The target was a MarR family transcriptional regulator from Limosilactobacillus.

Target sequence: MKSKRLPTQDYIGPQIKTLSILIEKKMNAQLVANGINLTGTQISILAFLYDHQKTVTQKEIELKFKISHPTVREIIRRLVALNVVETTTSDQDRRQILLMLSTQGQKFMKENLKIIQDPAKKMESRLRDNIRESDYEIFQQVLHQMINNLQ

Starting minibinder sequence: MSIADFSDEQLLAILREYGFEDPEDLARYVINQGEDLPGIDIAELIEALEDEDIDEEARAARYRRLAVAFLDQNFRYYIPEAALSQ

Predicted complex (target, then binder):
């Protein structure tokens, strides 16, 4: 497949996007390898509920994570099926779905908090494999400047 | 020529360039990220992955629509020349 290359294939944009995709896929695989059968987005929602120690609305999830209403509904349905999230209807507005961690969800987060936090550390270490620290530091500076150029 | 004009073989080759083994791999990524793509219903993607009774033609059509939408949103400016040389 690589016998003919487009002029833009060596541009930084697609390379950065490909790197982002690979990072996300490997972090999810690391969670699975540690026995966590939840997606990164599911974990993020559980962590949000855990940090708040209260009910939140489905709308708050949509806004916080910038995910559409139908997508959030399906993600929540799956979390309920896994018995880590509970839902109820708001007494003040029956159109609002309220979410909270179940007892099992609270226990899951408490017991797995360290394992959930470690994939980012492992990913940072893996990205540095076979790269001199001085080169990595220069890359970080260049990347930061590129981000600032687009702001 | 638009990304929607690509053959299934062309779409698959492009997806592999960006780290996706197949359209199912892409669907899992999109679901995991909660990525909003124009015209893509996440519930339909989950059904395509998990429902053993779904018609295979319908499953393939959902995966194709996903691939087109994903590449168009994220890679539009970087793909066209390979496709245009068809």

All structures and shifts in binding described here came from computation, not from experiment.

## N32L/I42H

The first mutant, N32L/I42H, came out behind the starting design in the prediction. Asn32, on binder helix 2, had rested against target Thr39 and hydrogen-bonded through its backbone to Thr41, while Ile42, on helix 3, had met target Thr71. The mutant could not be placed reliably on the target, so the cause remained unclear.

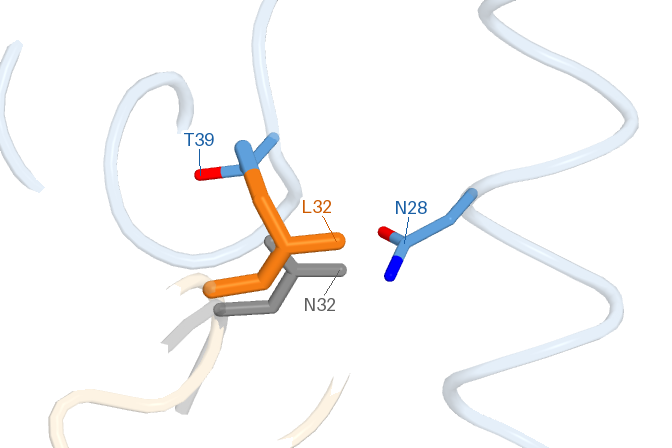
N32L near target Asn28 and Thr39, with the old side chain in gray, the new one in orange and target residues in blue. Only one of the repeated predictions is pictured each time, with dashes for its possible hydrogen bonds; the text follows the consensus of the predictions, so the two can differ.

## E50G/F75Y

E50G/F75Y left predicted binding about the same and was not kept. Glycine removed the salt bridge from binder helix 3 to target Arg78. On helix 4, Phe75 had touched target Lys17 and Ile21, whereas tyrosine touched Pro14 and Lys17. The salt bridge may have been dispensable, unless the tyrosine made up for its loss.

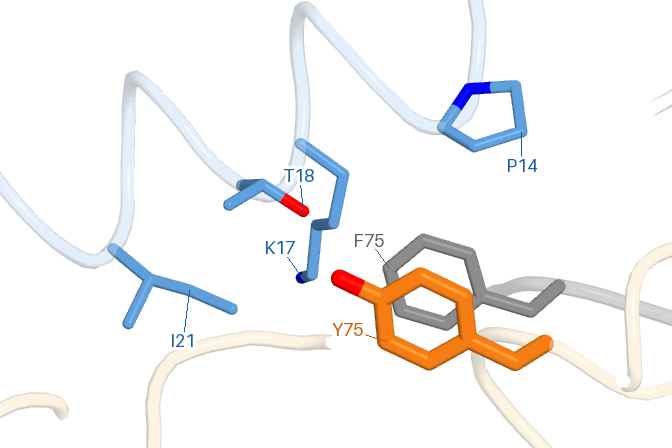
F75Y beside target Pro14, Lys17, Thr18 and Ile21.

## D25N/S85Y

D25N/S85Y was predicted to diminish binding. Asp25, on binder helix 2, had formed a salt bridge with target Lys25, while Ser85, on helix 5, had no lasting contact. Losing the negative charge was a plausible cause, though there was no dependable model of the mutant complex to check.

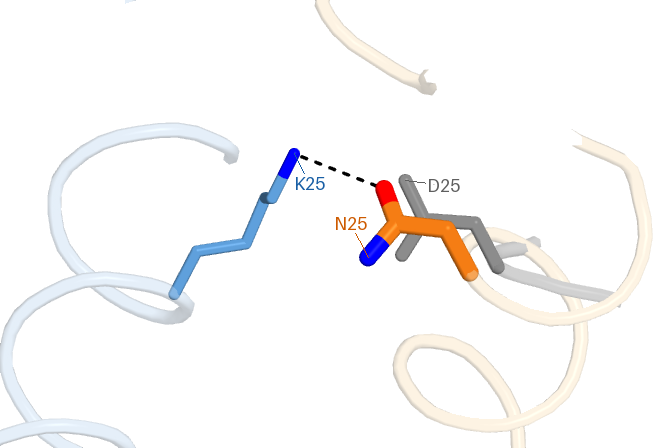
D25N next to target Lys25.

## E50L/E81I

With E50L/E81I, the design fell behind in the prediction. Hydrophobic side chains replaced binder Glu50, the partner of target Arg78, and Glu81, which had leaned on target Leu6 from helix 5. How the mutant sat on the target was uncertain, and the old contacts did not single out either mutation.

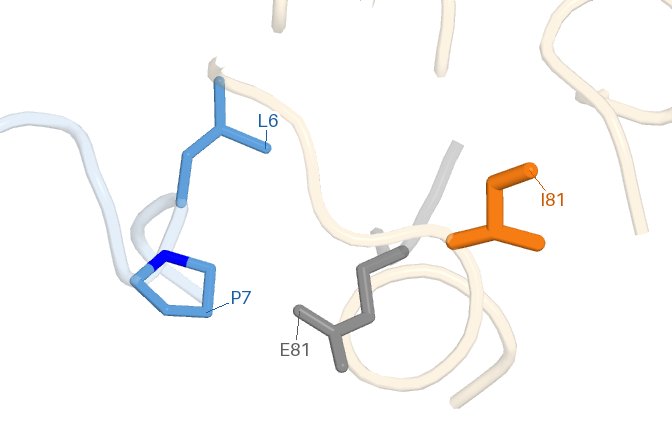
E81I alongside target Leu6 and Pro7.

## D25I/Y29N

D25I/Y29N came out far behind in the prediction. On binder helix 2, isoleucine removed the charge facing target Lys25, and asparagine replaced an aromatic ring that had covered target Ile21 and Glu24. No convincing complex emerged, but giving up both charge pairing and packing along one target helix could explain the large drop.

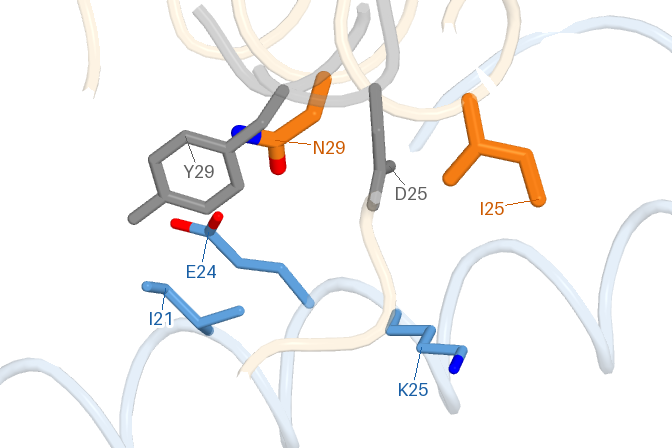
D25I and Y29N facing target Ile21, Glu24 and Lys25.

## D25E/Y29I/E50W/N74Q

D25E/Y29I/E50W/N74Q was predicted to diminish binding sharply. Binder position 25 kept its charge on a longer side chain, but the Tyr29 ring and Glu50 charge were gone. So was Asn74, on helix 4, which had hydrogen-bonded to target Lys17. Without a trustworthy bound structure, these effects could not be separated.

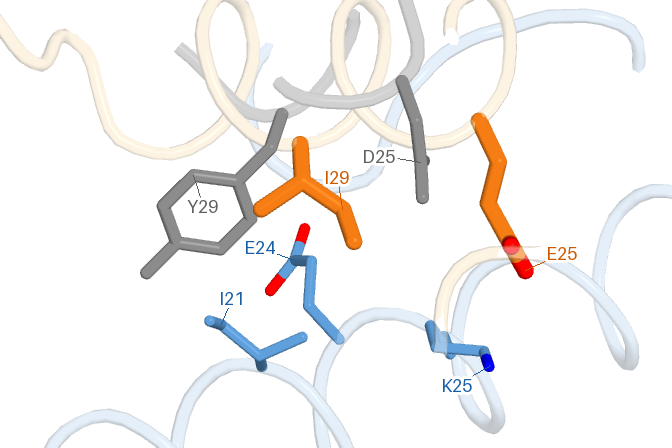
D25E and Y29I opposite target Ile21, Glu24 and Lys25.

## A13K/G34A

A13K/G34A was predicted to boost binding greatly and became the running best. Gly34, in the binder loop after helix 2, had only grazed target Thr41, Ile67 and Thr71. Alanine settled against Thr41 and Ile67, and nearby binder Asn32 gained contact with target Asn28.

The added methyl group probably filled a small gap and may have stiffened the loop. Position 13, on binder helix 1, had no stable target contact before or after, although an indirect contribution remained possible.

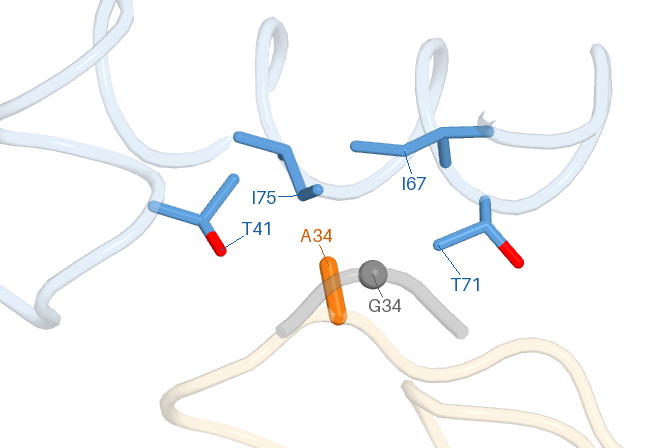
G34A among target Thr41, Ile67, Thr71 and Ile75.

## D36E/I42N/E50R/Y77F

The prediction put D36E/I42N/E50R/Y77F behind the new running best. In the binder loop, Glu36 preserved the aspartate's hydrogen bonds to target Ser68 and Thr71 but no longer lay against Ile67. Binder Asn42 lost contact with target Thr71, and Phe77, on helix 4, gave up a faint touch on target Thr8. Arg50 replaced the salt bridge to target Arg78 with a like charge. Several small losses may have added up.

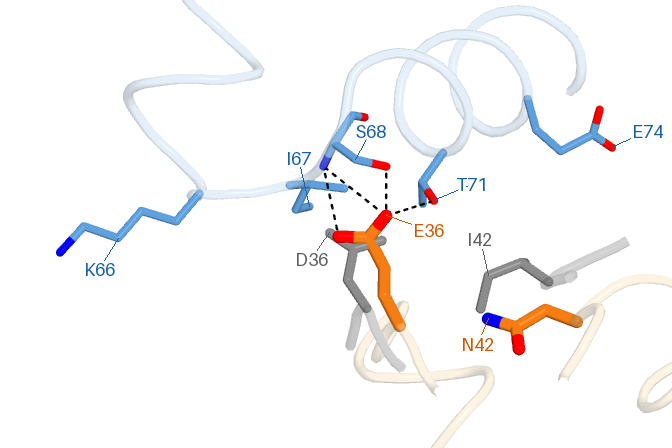
D36E and I42N with target Lys66, Ile67, Ser68, Thr71 and Glu74.

## F6L/N32Q/D72R/E81L

Predicted binding diminished with F6L/N32Q/D72R/E81L. Binder Gln32 kept the backbone links to target Thr41 and added a hydrogen bond to Asn28, but lost the one asparagine had made to the backbone of Gly40. The longer amide perhaps fitted this spot less well. Binder position 81 also lost its contact, by then with target Arg5, while positions 6 and 72 stayed off the interface.

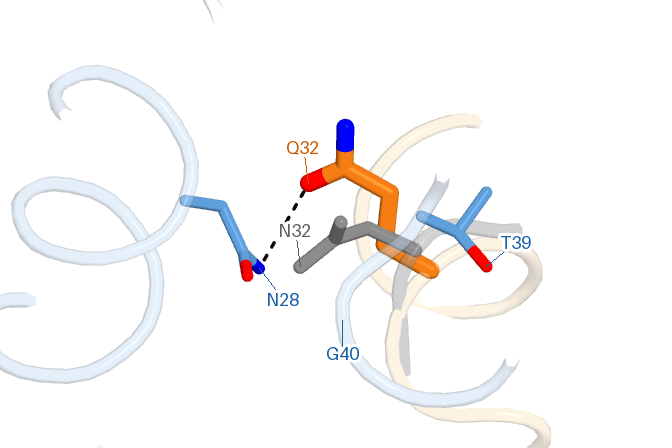
N32Q beside target Asn28, Thr39 and Gly40.

## E35R/D36N/I46V/L84S

E35R/D36N/I46V/L84S came out behind the running best in the prediction. In the binder loop, Arg35 gained a salt bridge to target Glu24. Its neighbor Asn36, however, bonded only to the backbone of target Lys66 and Ser68, dropping the bonds to the Ser68 and Thr71 hydroxyls. Binder Val46, on helix 3, hardly reached target Arg78, and Ser84 stayed clear of the target.

Hydrogen bonds shifted elsewhere too, with binder Asn32 and Gln33 losing those to target Gly40 and Thr41. These losses apparently outweighed the gains.

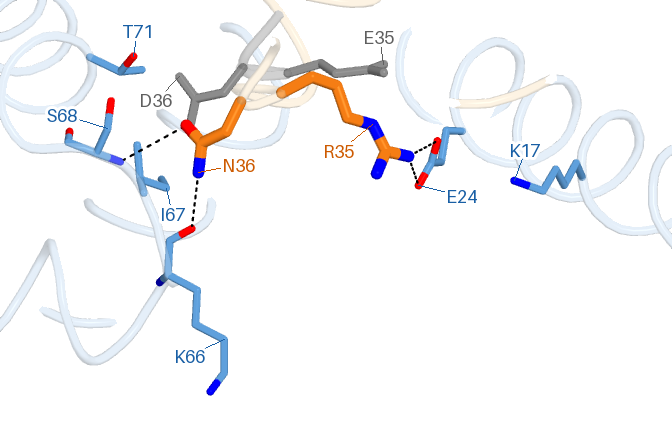
E35R and D36N with target Lys17, Glu24, Lys66, Ser68 and Thr71.

## I46A/Y77P

I46A/Y77P was predicted to diminish binding. Binder Ile46 had rested against target Arg78, which alanine only brushed, while position 77 skimmed target Thr8 as either residue. Lost packing or a proline disturbing helix 4 could have contributed, but the contacts did not settle it.

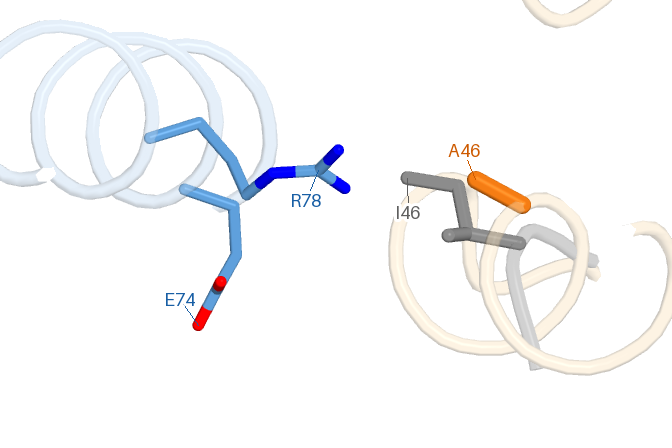
I46A near target Glu74 and Arg78.

## I42F/I46V

I42F/I46V came out ahead in the prediction, and both mutations joined A13K/G34A in the running best. Binder Ile42 had reached only target Thr71, whereas phenylalanine spread across Thr71, Glu74 and Ile75. Val46 made weaker contact with target Arg78 than isoleucine had. The ring was therefore the likelier source of the gain, since its broad face could cover nonpolar atoms along a turn of the target helix.

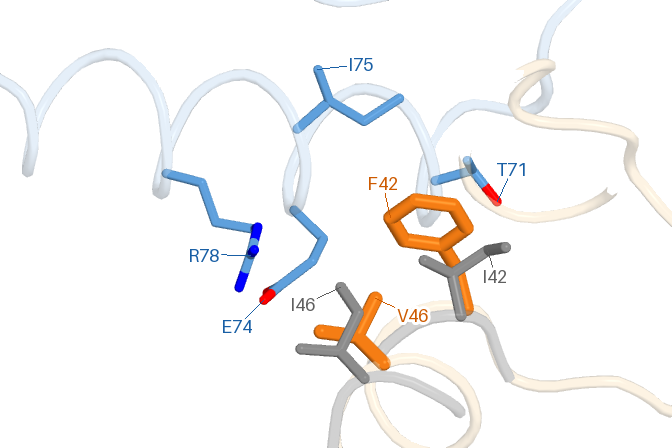
I42F and I46V opposite target Thr71, Glu74, Ile75 and Arg78.

## I31V/N74H/Y77P/A83V

I31V/N74H/Y77P/A83V was predicted to boost binding, and all four mutations were carried forward. Binder His74 stayed against target Lys17 but lacked the asparagine's hydrogen bond. Val31 and Val83 only grazed target Thr39 and Lys4, respectively, and Pro77 made no persistent contact.

These local changes did not explain the gain. A shift in the surrounding fit might have: binder Glu17 picked up target Leu6, and binder Tyr18 picked up target Thr8 and Lys17, while Phe75 left target Lys17 and Ile21.

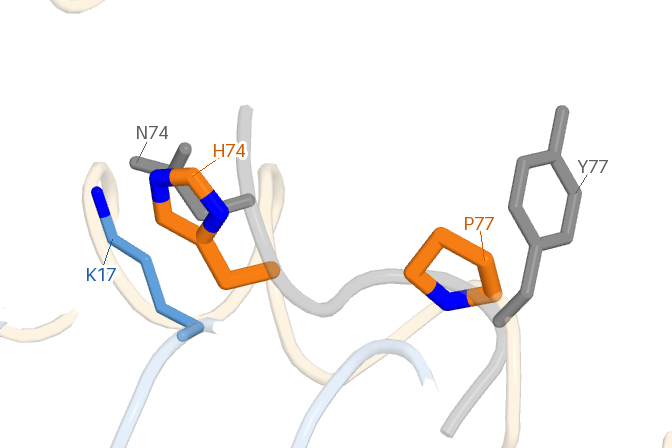
N74H and Y77P with target Lys17.

## P23L/F42I

P23L/F42I landed behind the updated running best in the prediction. Restoring isoleucine at binder position 42 gave up target Glu74 and Ile75, leaving only Thr71. Binder Asn32 and Ala34 also lost contacts around target Gly40 and Thr41, although Val46 gained packing against target Arg78. Since position 23, on helix 2, remained off the interface, the result supported a role for the aromatic ring.

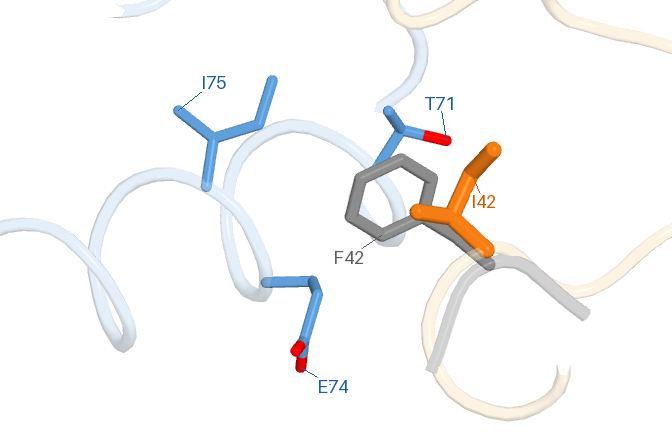
F42I facing target Thr71, Glu74 and Ile75.

## F20Q/N32L

For F20Q/N32L, predicted binding diminished steeply. Phe20, in the binder loop after helix 1, traded hydrophobic contact with target Ile21 for a glutamine hydrogen bond to Lys25. Binder Leu32 still lay against target Asn28 and Thr39, but the bond to Gly40 and the backbone-to-backbone bond with Thr41 disappeared. Leucine resembles asparagine in size but lacks its amide, so filling the space was probably not enough, though either mutation could have driven the drop.

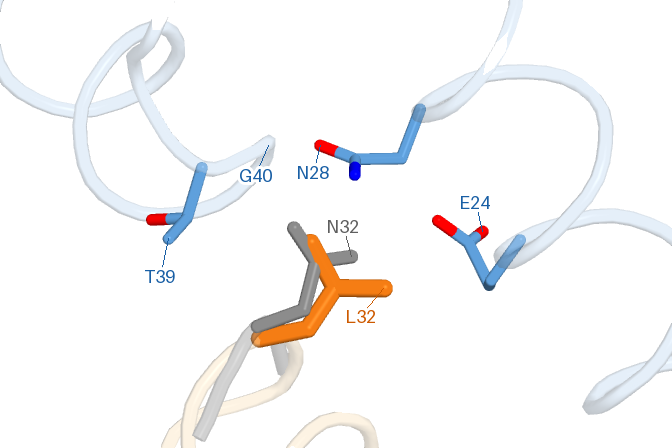
N32L among target Glu24, Asn28, Thr39 and Gly40.

## N32T/E50Y

N32T/E50Y came out far behind in the prediction. Binder Thr32 lost the same bonds to target Gly40 and Thr41 as leucine had, suggesting that a short, branched polar side chain could not stand in for asparagine either. Tyr50 touched target Arg78 without a salt bridge. Among other shifts, binder Glu35 lost its salt bridge to target Lys17, and binder Tyr18 left target Lys17 and Ile21.

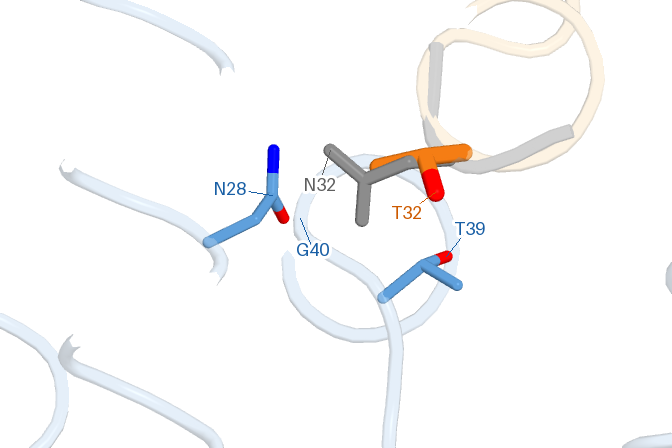
N32T next to target Asn28, Thr39 and Gly40.

## F20N/D36A

F20N/D36A was predicted to diminish binding greatly. Binder Asn20 made only glancing contact with target Ile21 and Lys25, and Ala36 lost the aspartate's entire hydrogen-bond network with target Ser68 and Thr71. Binder Asn32 also lost its bond to target Gly40. Removing a hydrophobic contact and a polar anchor together probably accounted for the size of the drop.

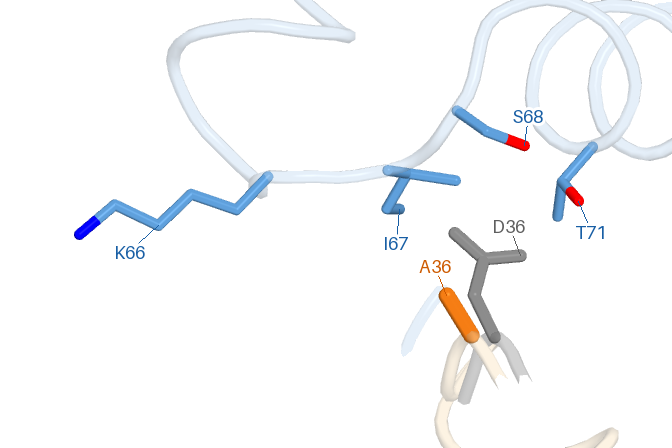
D36A near target Lys66, Ile67, Ser68 and Thr71.

## The final design and what the target favored

The best design overall carried A13K/I31V/G34A/I42F/I46V/N74H/Y77P/A83V and came out far ahead of the start in the prediction, with a confidently modelled interface.

Final sequence: MSIADFSDEQLLKILREYGFEDPEDLARYVVNQAEDLPGIDFAELVEALEDEDIDEEARAARYRRLAVAFLDQHFRPYIPEAVLSQ

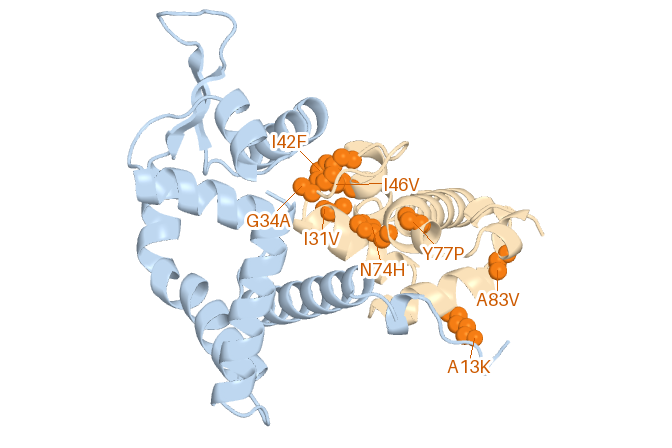
The whole final complex, with the target in pale blue, the binder in pale orange and side chains that differ from the start as orange spheres.

Because every mutant combined mutations, the lessons for single positions were inferences. The predictions favored a precise polar fit around the end of binder helix 2, with Asn32 bonding to target Gly40 and Thr41, and Asp36 to target Ser68 and Thr71. Beside these anchors they favored added nonpolar surface: a small Ala34 against target Thr41 and Ile67, and an aromatic Phe42 across target Thr71, Glu74 and Ile75.

Elsewhere, the favored design surrounded target Ile21 with the rings of binder Tyr18, Phe20 and Tyr29, and covered target Pro7 with Phe75 and Tyr78. The binder's acidic Asp25, Glu35 and Glu50 paired with target Lys25, Lys17 and Arg78, respectively, although the Glu50 bridge was once lost with little net change.

The predictions disfavored mutants that replaced binder Asn32 or Asp36, even with close chemical relatives. The same held for those that removed the charge at position 25 or exchanged the rings at 20, 29 or 42 for smaller side chains.